# Minibinder design against ribosomal protein S18-alanine N-acetyltransferase

The target was ribosomal protein S18-alanine N-acetyltransferase from Pseudanabaena.

Target sequence: MNSSHPIYLNEIDNSFLSQLRAIDRDCLNDFWSLEAYQREIDNPSSCVLGLVNDSHELLGFGCLWSILEEAHITVLAVRPEYQGQGLGKAILWGLLGQARDRQLEWATLEVRNTNAAAIALYQSFDFQAIGCRVNYYEATGEDALIFWRKGIHQPEFADLLQNWYANIHQRLLSKGWDWQSKIW

Starting binder: MTLLEEFSKVEFSPDMSLDDKIEVARQFVPRFKAALKNGEATEEEYDEFFLQFDDKIPPPKKKRLR

Here is the predicted structure of the unmutated complex.
């Protein structure tokens, strides 16, 4: 079928730094500097996964930081023109897989209590709100919900990852994205 | 005193590096896991230990250099 576009979910390297910064500027309002992203790429306790097409274009990315038993999901962003198609879910799926490969026990993240789309995404992987950080977002005074996804290290989580992959892959294909993942 | 009460009393000084803070919490993790296994701690106490620890490390939105 000529309408599908291959995409790849990979750990990304420093050649993507300018594209990471562009997505950060467009989606995250200068959340991290270029130097911060470089440190995340270079740090063995961190992982930066990106969705990349055949033209070396970064469609979106996510960052994981491992501390003790925890996988901190620190960034998740998709270029605005590609949002709403399941690409963010594919990236988050990859971060959960990385957390499992690192033998971490749960994932944790903070999300604006007003960000219904992000909350729905996290809930689709069975993240649960476990706490709140009052006035976490200084500019707006908004609270952050603390979401955890427990049980990443449990044997049954591998089956959940396979089932989620199948559903995400089907949705992406229906949107014209031929996701080339190797999760075995 | 419970393990959670013991951890709650630990002082995290402004001079401590991130690695120092992690090492303090690392010493508690196997003690909590043993206590969970033998029924001396609850899952809720273990969750709260990590919530308190996470409060002591830089939040993701402000993390820039390590």
């Amino acid at each position: 079928m000529n309408s599908s576009h291959p995409i790849y979910l990979n750990e990304i390297d420093n050649s993507f730094l300018s594209q990471l910064r562009a997505i950060d500027r467009d989606c995250l309002n200068d959340f991290w500097s270029l130097e911060a992203y470089q440190r995340e790429i270079d740090n063995p306790s961190s992982c930066v996964l990106g969705l990349v097409n055949d033209s070396h274009e970064l469609l979106g990315f996510g960052c994981l930081w491992s501390i003790l038993e925890e996988a901190h999901i620190t960034v998740l962003a998709v270029r605005p023109e590609y949002q709403g198609q399941g690409l963010g879910k594919a990236i988050l799926w990859g971060l959960l897989g990385q957390a499992r490969d690192r033998q971490l026990e749960w994932a944790t993240l903070e999300v604006r209590n007003t960000n219904a789309a992000a909350i729905a995404l996290y809930q689709s992987f069975d993240f649960q709100a476990i706490g709140c950080r009052v006035n976490y977002y200084e500019a707006t005074g908004e609270d952050a919900l603390i979401f955890w996804r427990k049980g990443i290290h449990q044997p049954e989580f591998a089956d959940l990852l396979q089932n989620w992959y199948a559903n995400i892959h089907q949705r992406l294909l229906s949107k014209g994205w031929d996701w080339q993942s190797k999760i075995w | 005193m419970t393990l959670l009460e013991e951890f709650s009393k630990v002082e995290f000084s402004p001079d401590m590096s991130l690695d120092d803070k992690i090492e303090v919490a690392r010493q508690f993790v196997p003690r909590f896991k043993a206590a969970l296994k033998n029924g001396e701690a609850t899952e809720e106490e273990y969750d709260e230990f990590f919530l308190q620890f996470d409060d002591k490390i830089p939040p993701p939105k402000k993390k820039r250099l390590r």

All structures and binding changes here are a computer model's predictions, not experimental observations.

## Trial 1

The binder changes were glutamate 43 to glutamine and arginine 66 to glutamine. Glu43 had no stable contact, while Arg66 bound the target's Glu40, Ser46 and Trp65. Predicted binding was essentially unchanged. Gln43 grazed the target's Lys150 and Gln66 found no lasting partner, suggesting that the terminal salt bridge was dispensable.

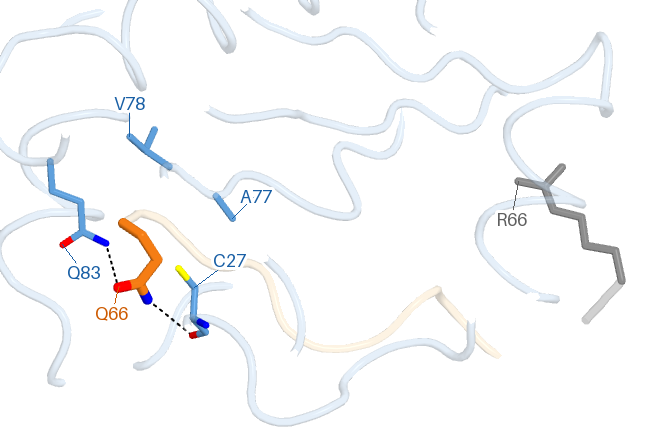
Arginine 66 to glutamine near target Ala77, Val78 and Gln83, with the old binder overlaid on the new pose (old side chain gray, new orange, target blue). Here and below, any dashes link polar atoms that lie close in one sampled model; a bond that most other predictions lack is treated as absent in the text.

## Trial 2

Phenylalanine 50 to leucine came with leucine 65 to phenylalanine. Phe50 lay against the target's Leu68, Glu70, Trp106 and Trp148; Leu65 was unengaged. Predicted affinity was much lower. Leu50 reached only Trp106, and Phe65 added no steady contact. The smaller leucine probably underfilled this aromatic patch.

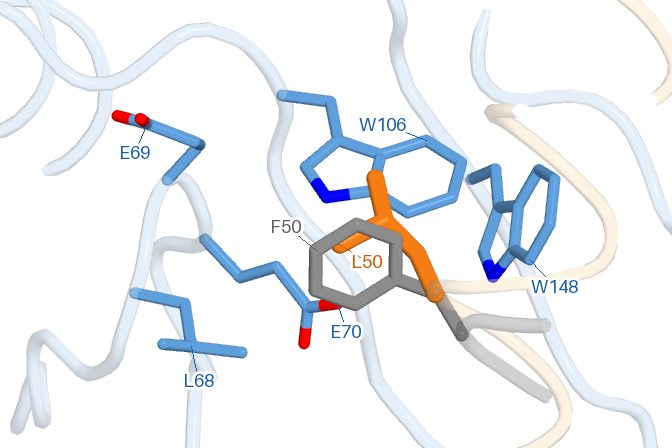
Phenylalanine 50 to leucine beside target Leu68, Trp106 and Trp148.

## Trial 3

This trial changed tyrosine 46 to histidine and aspartate 54 to tyrosine. Tyr46 skimmed the target's Glu69, Glu105 and Trp106, and Asp54 sat near its like-charged Glu70. The pair was expected to hurt badly. His46 met Trp106 and Tyr54 met the target's His72, Thr108 and Glu110, but the binder shifted. The bulky tyrosine may have displaced it.

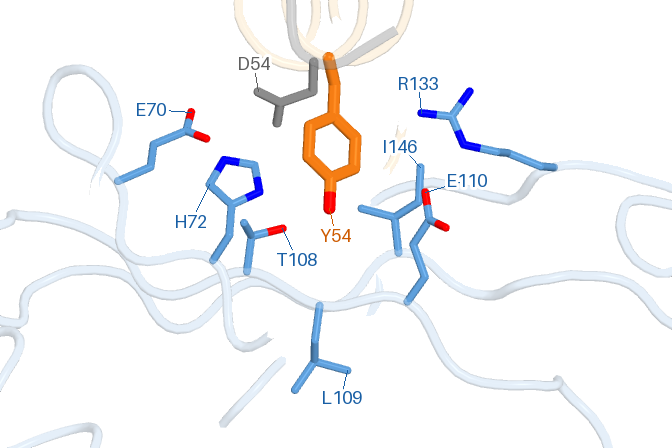
Aspartate 54 to tyrosine among target Glu70, His72, Thr108 and Glu110.

## Trial 4

Alanine 25 to glutamate was paired with leucine 51 to tyrosine. Ala25 brushed the target's Leu68, while Leu51 rested on its Ile130, Ile146 and Trp148. The variant scored far below the incumbent in the model. Glu25 remained peripheral, and Tyr51 lost Trp148. A large, polar-tipped ring may fit this hydrophobic site poorly.

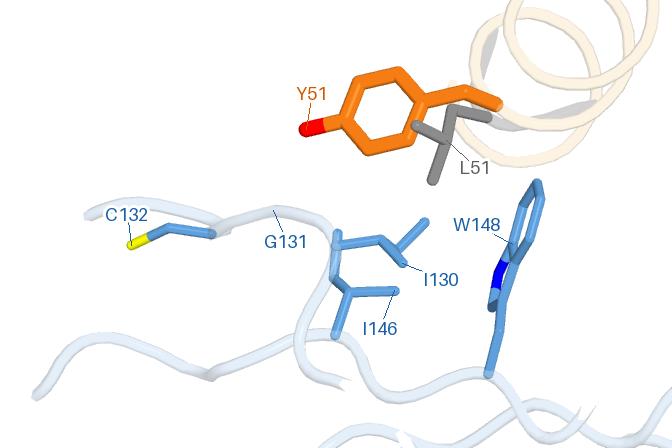
Leucine 51 to tyrosine beside target Ile130, Ile146 and Trp148.

## Trial 5

The changes were aspartate 47 to glutamate and proline 60 to alanine. Asp47 touched the target's Trp148 and formed a salt bridge with its Lys150; Pro60 touched the target's Glu110 and made a backbone hydrogen bond to its Trp32. Predicted affinity stayed about level. Of these, only the Glu110 contact disappeared, which likely explains the tolerance.

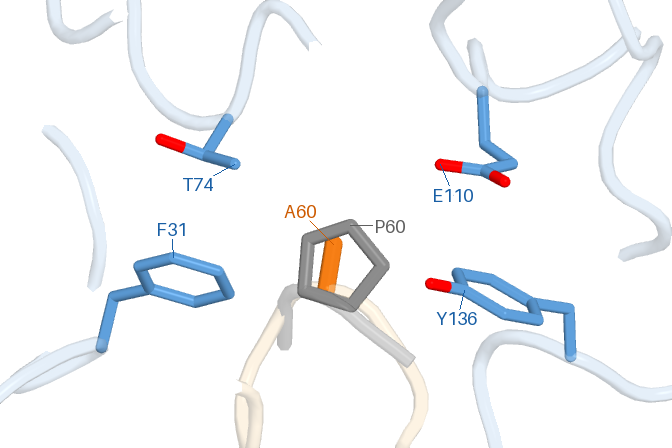
Proline 60 to alanine near target Phe31, Glu110 and Tyr136.

## Trial 6

Alanine 25 to valine accompanied lysine 61 to tyrosine. Ala25 lay at the edge of the target's Leu68, and Lys61 leaned on its Phe31. Predicted binding was reduced. Val25 packed against Leu68, while Tyr61 moved to the target's Trp65 in a shifted pose. The rearrangement may have cost more than the new packing supplied.

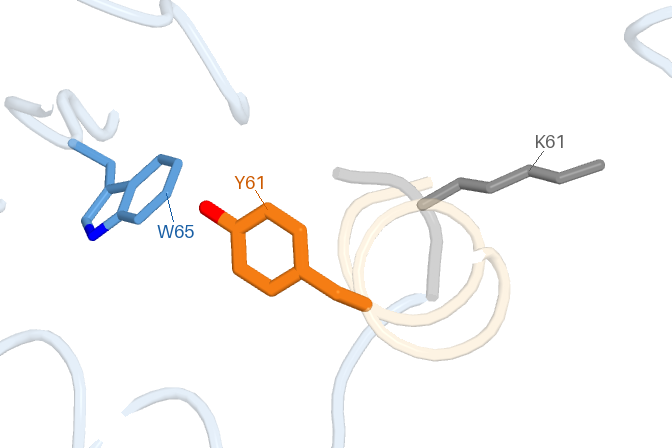
Lysine 61 to tyrosine by target Trp65, with the old binder overlaid on the new pose.

## Trial 7

This trial combined arginine 26 to leucine and aspartate 54 to glutamate. Arg26 covered the target's Leu68, and Asp54 neighboured its Glu70. Predicted affinity fell sharply. The model could not place the binder reliably, so contacts offer no explanation. A longer acid might worsen repulsion from Glu70, but either change could be responsible.

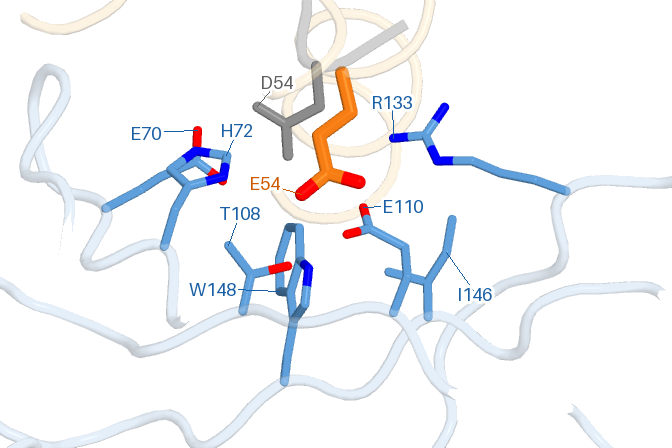
Aspartate 54 to glutamate near target Glu70 and Glu110, with the variant overlaid on the earlier pose.

## Trial 8

Aspartate 54 to asparagine was tried with proline 60 to alanine. Asp54 faced the target's Glu70, and Pro60 contacted its Trp32 and Glu110. The model scored the variant about even with the incumbent. Asn54 hydrogen-bonded to Glu70, and Ala60 kept the backbone bond to Trp32. Relieving the repulsion apparently mattered little.

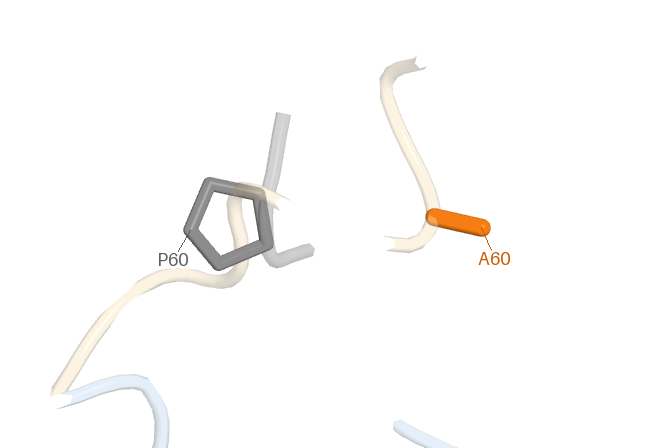
Proline 60 to alanine, with the old binder overlaid on the new pose and no target residue close enough to draw.

## Trial 9

The changes were lysine 33 to alanine, aspartate 47 to serine, phenylalanine 50 to tyrosine and lysine 62 to arginine. Lys33 formed salt bridges with the target's Glu69 and Glu105, Asp47 with its Lys150, and Lys62 with its Glu138; Phe50 filled the aromatic patch. Predicted binding was greatly reduced. The pose shifted and those bridges vanished. Ser47 hydrogen-bonded to Lys150, Tyr50 additionally touched Glu69, and Arg62 met the target's Tyr136. Lost charge pairing or the added hydroxyl at position 50 could be to blame.

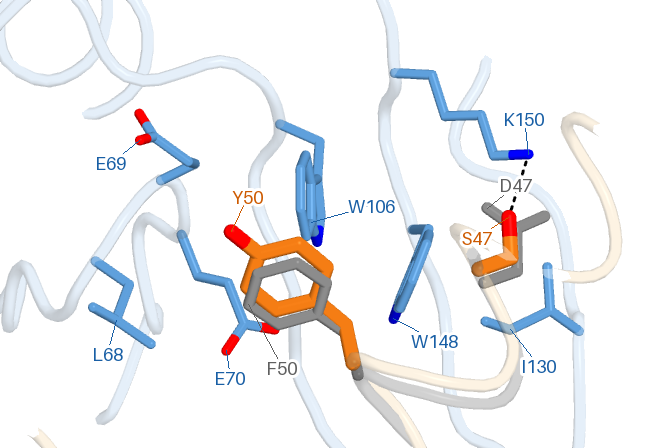
Phenylalanine 50 to tyrosine and aspartate 47 to serine near target Trp106, Trp148 and Lys150.

## Trial 10

This trial changed leucine 18 to isoleucine, alanine 25 to threonine, aspartate 47 to asparagine and arginine 64 to alanine. On the target, Leu18 touched Trp65, Asp47 paired with Lys150, Ala25 grazed Leu68, and Arg64 grazed Ala36 and Arg39. Predicted affinity hardly moved. Ile18 kept Trp65, Thr25 packed against Leu68, and Ala64 made a backbone bond with the target's Leu76. Asn47 hydrogen-bonded to Lys150, which gained a salt bridge from the binder's Glu43, perhaps compensating for the lost charge.

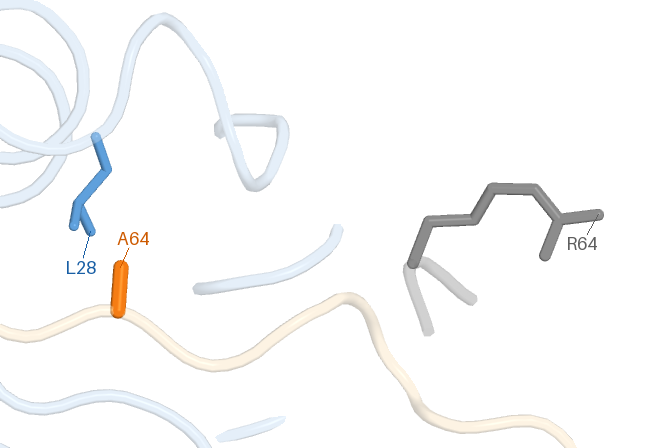
Arginine 64 to alanine near target Leu28, with the old binder overlaid on the new pose.

## Trial 11

Lysine 62 to glutamate came with lysine 63 to glutamate. Lys62 paired with the target's Glu138, and Lys63 lay on its Trp65 and Thr74. Predicted binding was about the same. Neither glutamate made a firm contact, so these lysines probably contributed little.

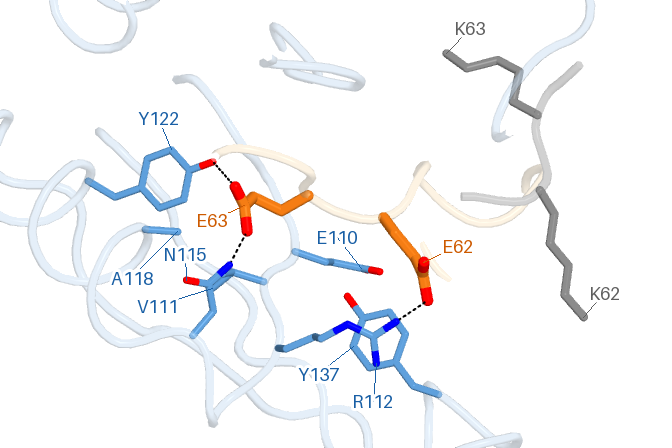
Lysines 62 and 63 to glutamate near target Glu110, Arg112 and Tyr137, with the old binder overlaid on the new pose.

## Trial 12

The changes were leucine 18 to phenylalanine, phenylalanine 50 to leucine, proline 60 to glutamine and lysine 63 to methionine. Leu18 and Lys63 touched the target's Trp65, Pro60 its Trp32 and Glu110, and Phe50 its aromatic patch. The set was expected to hurt severely. Phe18 added the target's Ile67, Met63 found its Phe31, and Gln60 kept the Trp32 bond. Leu50 again lost Leu68 and Trp148, making it the likeliest cause.

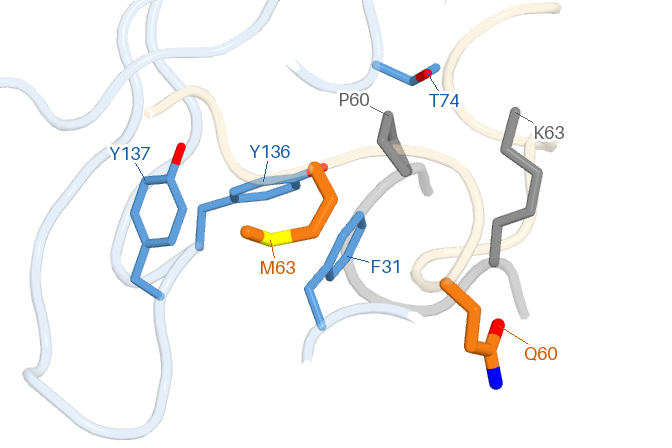
Lysine 63 to methionine and proline 60 to glutamine near target Phe31 and Tyr136, with the old binder overlaid on the new pose.

## Trial 13

This trial combined leucine 18 to arginine, isoleucine 22 to threonine, alanine 25 to leucine and aspartate 47 to asparagine. Leu18, Ile22 and Ala25 lay along the target's Trp65, Ile67 and Leu68, while Asp47 paired with its Lys150. Predicted affinity was far lower. In a shifted pose, Arg18 only grazed Trp65, Thr22 lost Leu68, and Leu25 made no lasting contact. Asn47 bonded to Lys150 as in trial 10, so polar residues on the hydrophobic stretch are the stronger suspects.

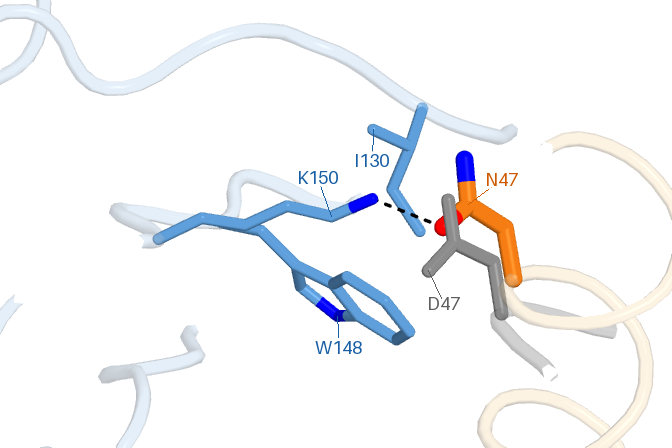
Aspartate 47 to asparagine beside target Trp148 and Lys150.

## Trial 14

The changes were glutamine 27 to proline, proline 58 to glutamine, leucine 65 to methionine and arginine 66 to glutamine. Gln27 and Leu65 had no stable partners, Pro58 brushed the target's Trp65, and Arg66 bound its Glu40, Ser46 and Trp65. Predicted binding was improved, and this variant became the incumbent. The pose shifted: Gln58 hydrogen-bonded to the target's Glu110 and Tyr136 and packed against its Arg133, while Met65 settled on its Phe31. Pro27 stayed out of contact and Gln66 nearly so. Better anchoring of the binder's C-terminal end is plausible, though no change was isolated.

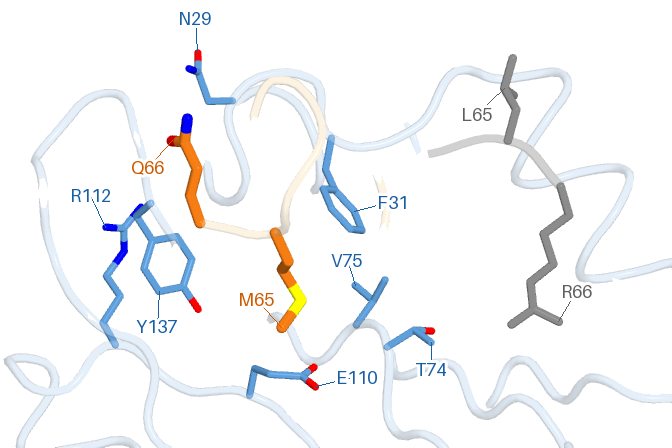
Arginine 66 to glutamine and leucine 65 to methionine near target Asn29, Phe31 and Arg112, with the old binder overlaid on the new pose.

## Trial 15

Valine 29 to lysine was paired with arginine 64 to tyrosine. In the incumbent, Val29 touched the target's Glu69 and Arg64 bound its Tyr136. The variant's computed score fell far below the incumbent's. Lys29 paired with the target's Glu69 and Glu105, and Tyr64 lodged among its Ile73, Val75, Leu76 and Leu109. The binder shifted, its Lys33 losing Glu69 and its Arg26 losing the target's Leu68. The new contacts seem to have displaced more useful ones.

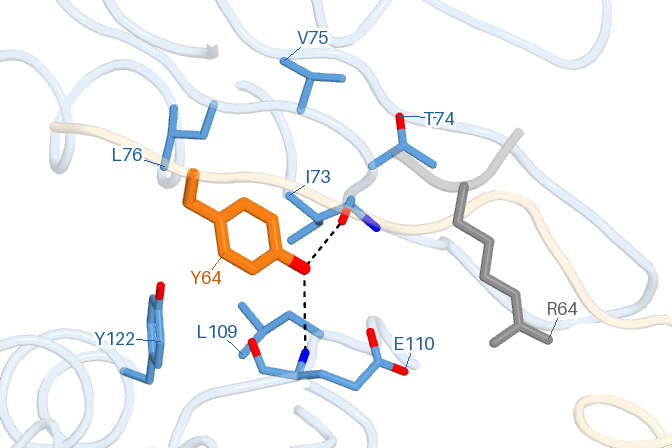
Arginine 64 to tyrosine among target Ile73, Val75, Leu76 and Leu109, with the old binder overlaid on the new pose.

## Trial 16

This trial changed lysine 9 to glutamine and proline 60 to alanine, neither position having a steady target contact in the incumbent. Predicted affinity was higher, and both changes were kept. Neither new residue engaged the target, but the binder's Lys61 gained the target's Trp65 and His72. Removing proline may have let the helix settle, although Ala60 brought no evident gain in trials 5 and 8, so any benefit would depend on context.

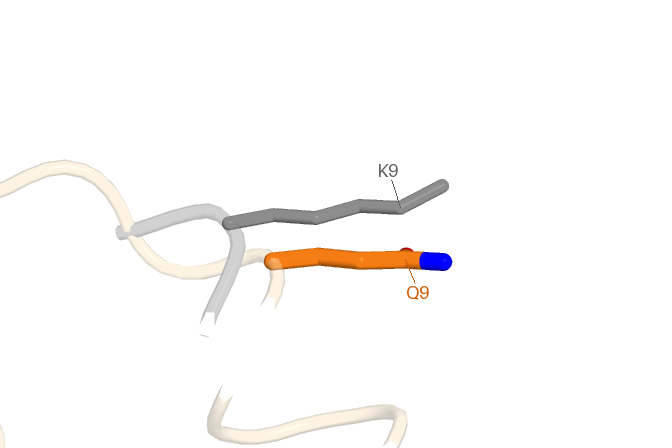
Lysine 9 to glutamine, with no target residue close enough to draw.

## Trial 17

The changes were phenylalanine 50 to tyrosine, phenylalanine 53 to tyrosine, glutamine 58 to arginine and lysine 62 to histidine. Phe50 occupied the aromatic patch, Phe53 covered the target's Ile67 and Leu68, Gln58 contacted its Arg133 and Tyr136, and Lys62 touched Tyr136. Predicted binding was much reduced. Both tyrosines retained the packing and His62 hydrogen-bonded to Tyr136, but Arg58 lost its own bond there and sat near Arg133. Charge repulsion or poorly accommodated hydroxyls could explain the drop.

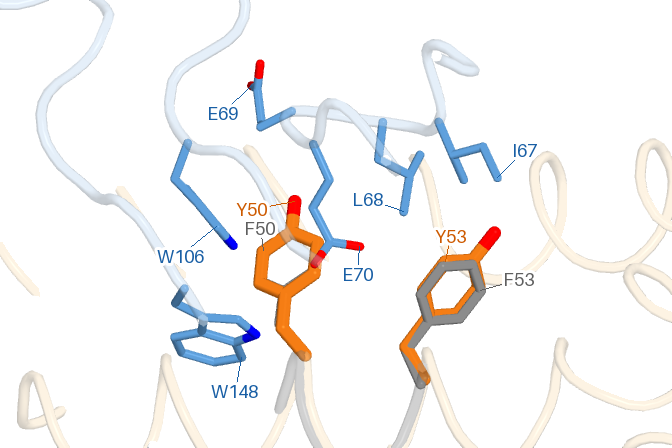
Phenylalanines 50 and 53 to tyrosine beside target Ile67, Leu68, Trp106 and Trp148.

## The final design and what the target wants

The best design came from trial 16, carrying Gln9, Pro27, Gln58, Ala60, Met65 and Gln66. It scored above the start in the model, with a confidently predicted interface.

Final binder: MTLLEEFSQVEFSPDMSLDDKIEVARPFVPRFKAALKNGEATEEEYDEFFLQFDDKIQPAKKKRMQ

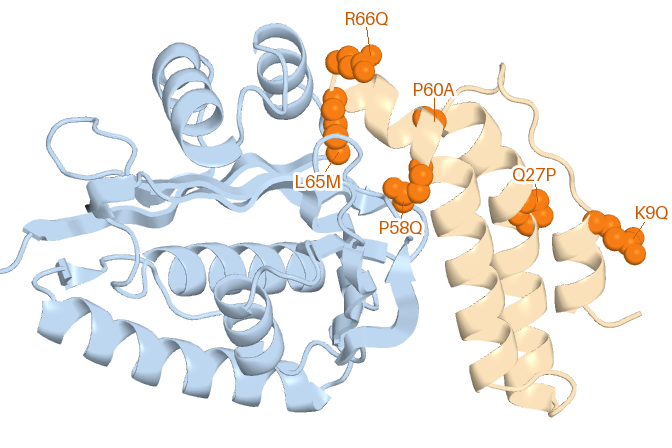
The final complex, with the target pale blue, the binder pale orange and side chains that differ from the start as orange spheres.

The predictions favor a hydrophobic centre: binder Phe50 against the target's Leu68, Trp106 and Trp148, Leu51 against its Ile130, Ile146 and Trp148, and Ile22 and Phe53 over its Ile67 and Leu68. Every variant altering these positions fared much worse, though always alongside other changes.

At the rim, they favor keeping binder Arg26 on the target's Leu68, Lys33 by its Glu69 and Glu105, and an acid or amide at position 47 facing its Lys150. Toward the C terminus, the favored arrangement placed binder Gln58 by the target's Arg133 and Tyr136, Lys61 by its His72 and Glu110, and Met65 on its Phe31, Trp32 and Trp65.

The predictions argue against leucine or tyrosine at binder position 50, anything larger than aspartate or asparagine at 54, and a positive charge at 58. Tyrosines at 54, 61 and 64 each made new contacts, yet accompanied shifted poses and weaker predicted binding, so added contacts were no substitute for preserving the central fit.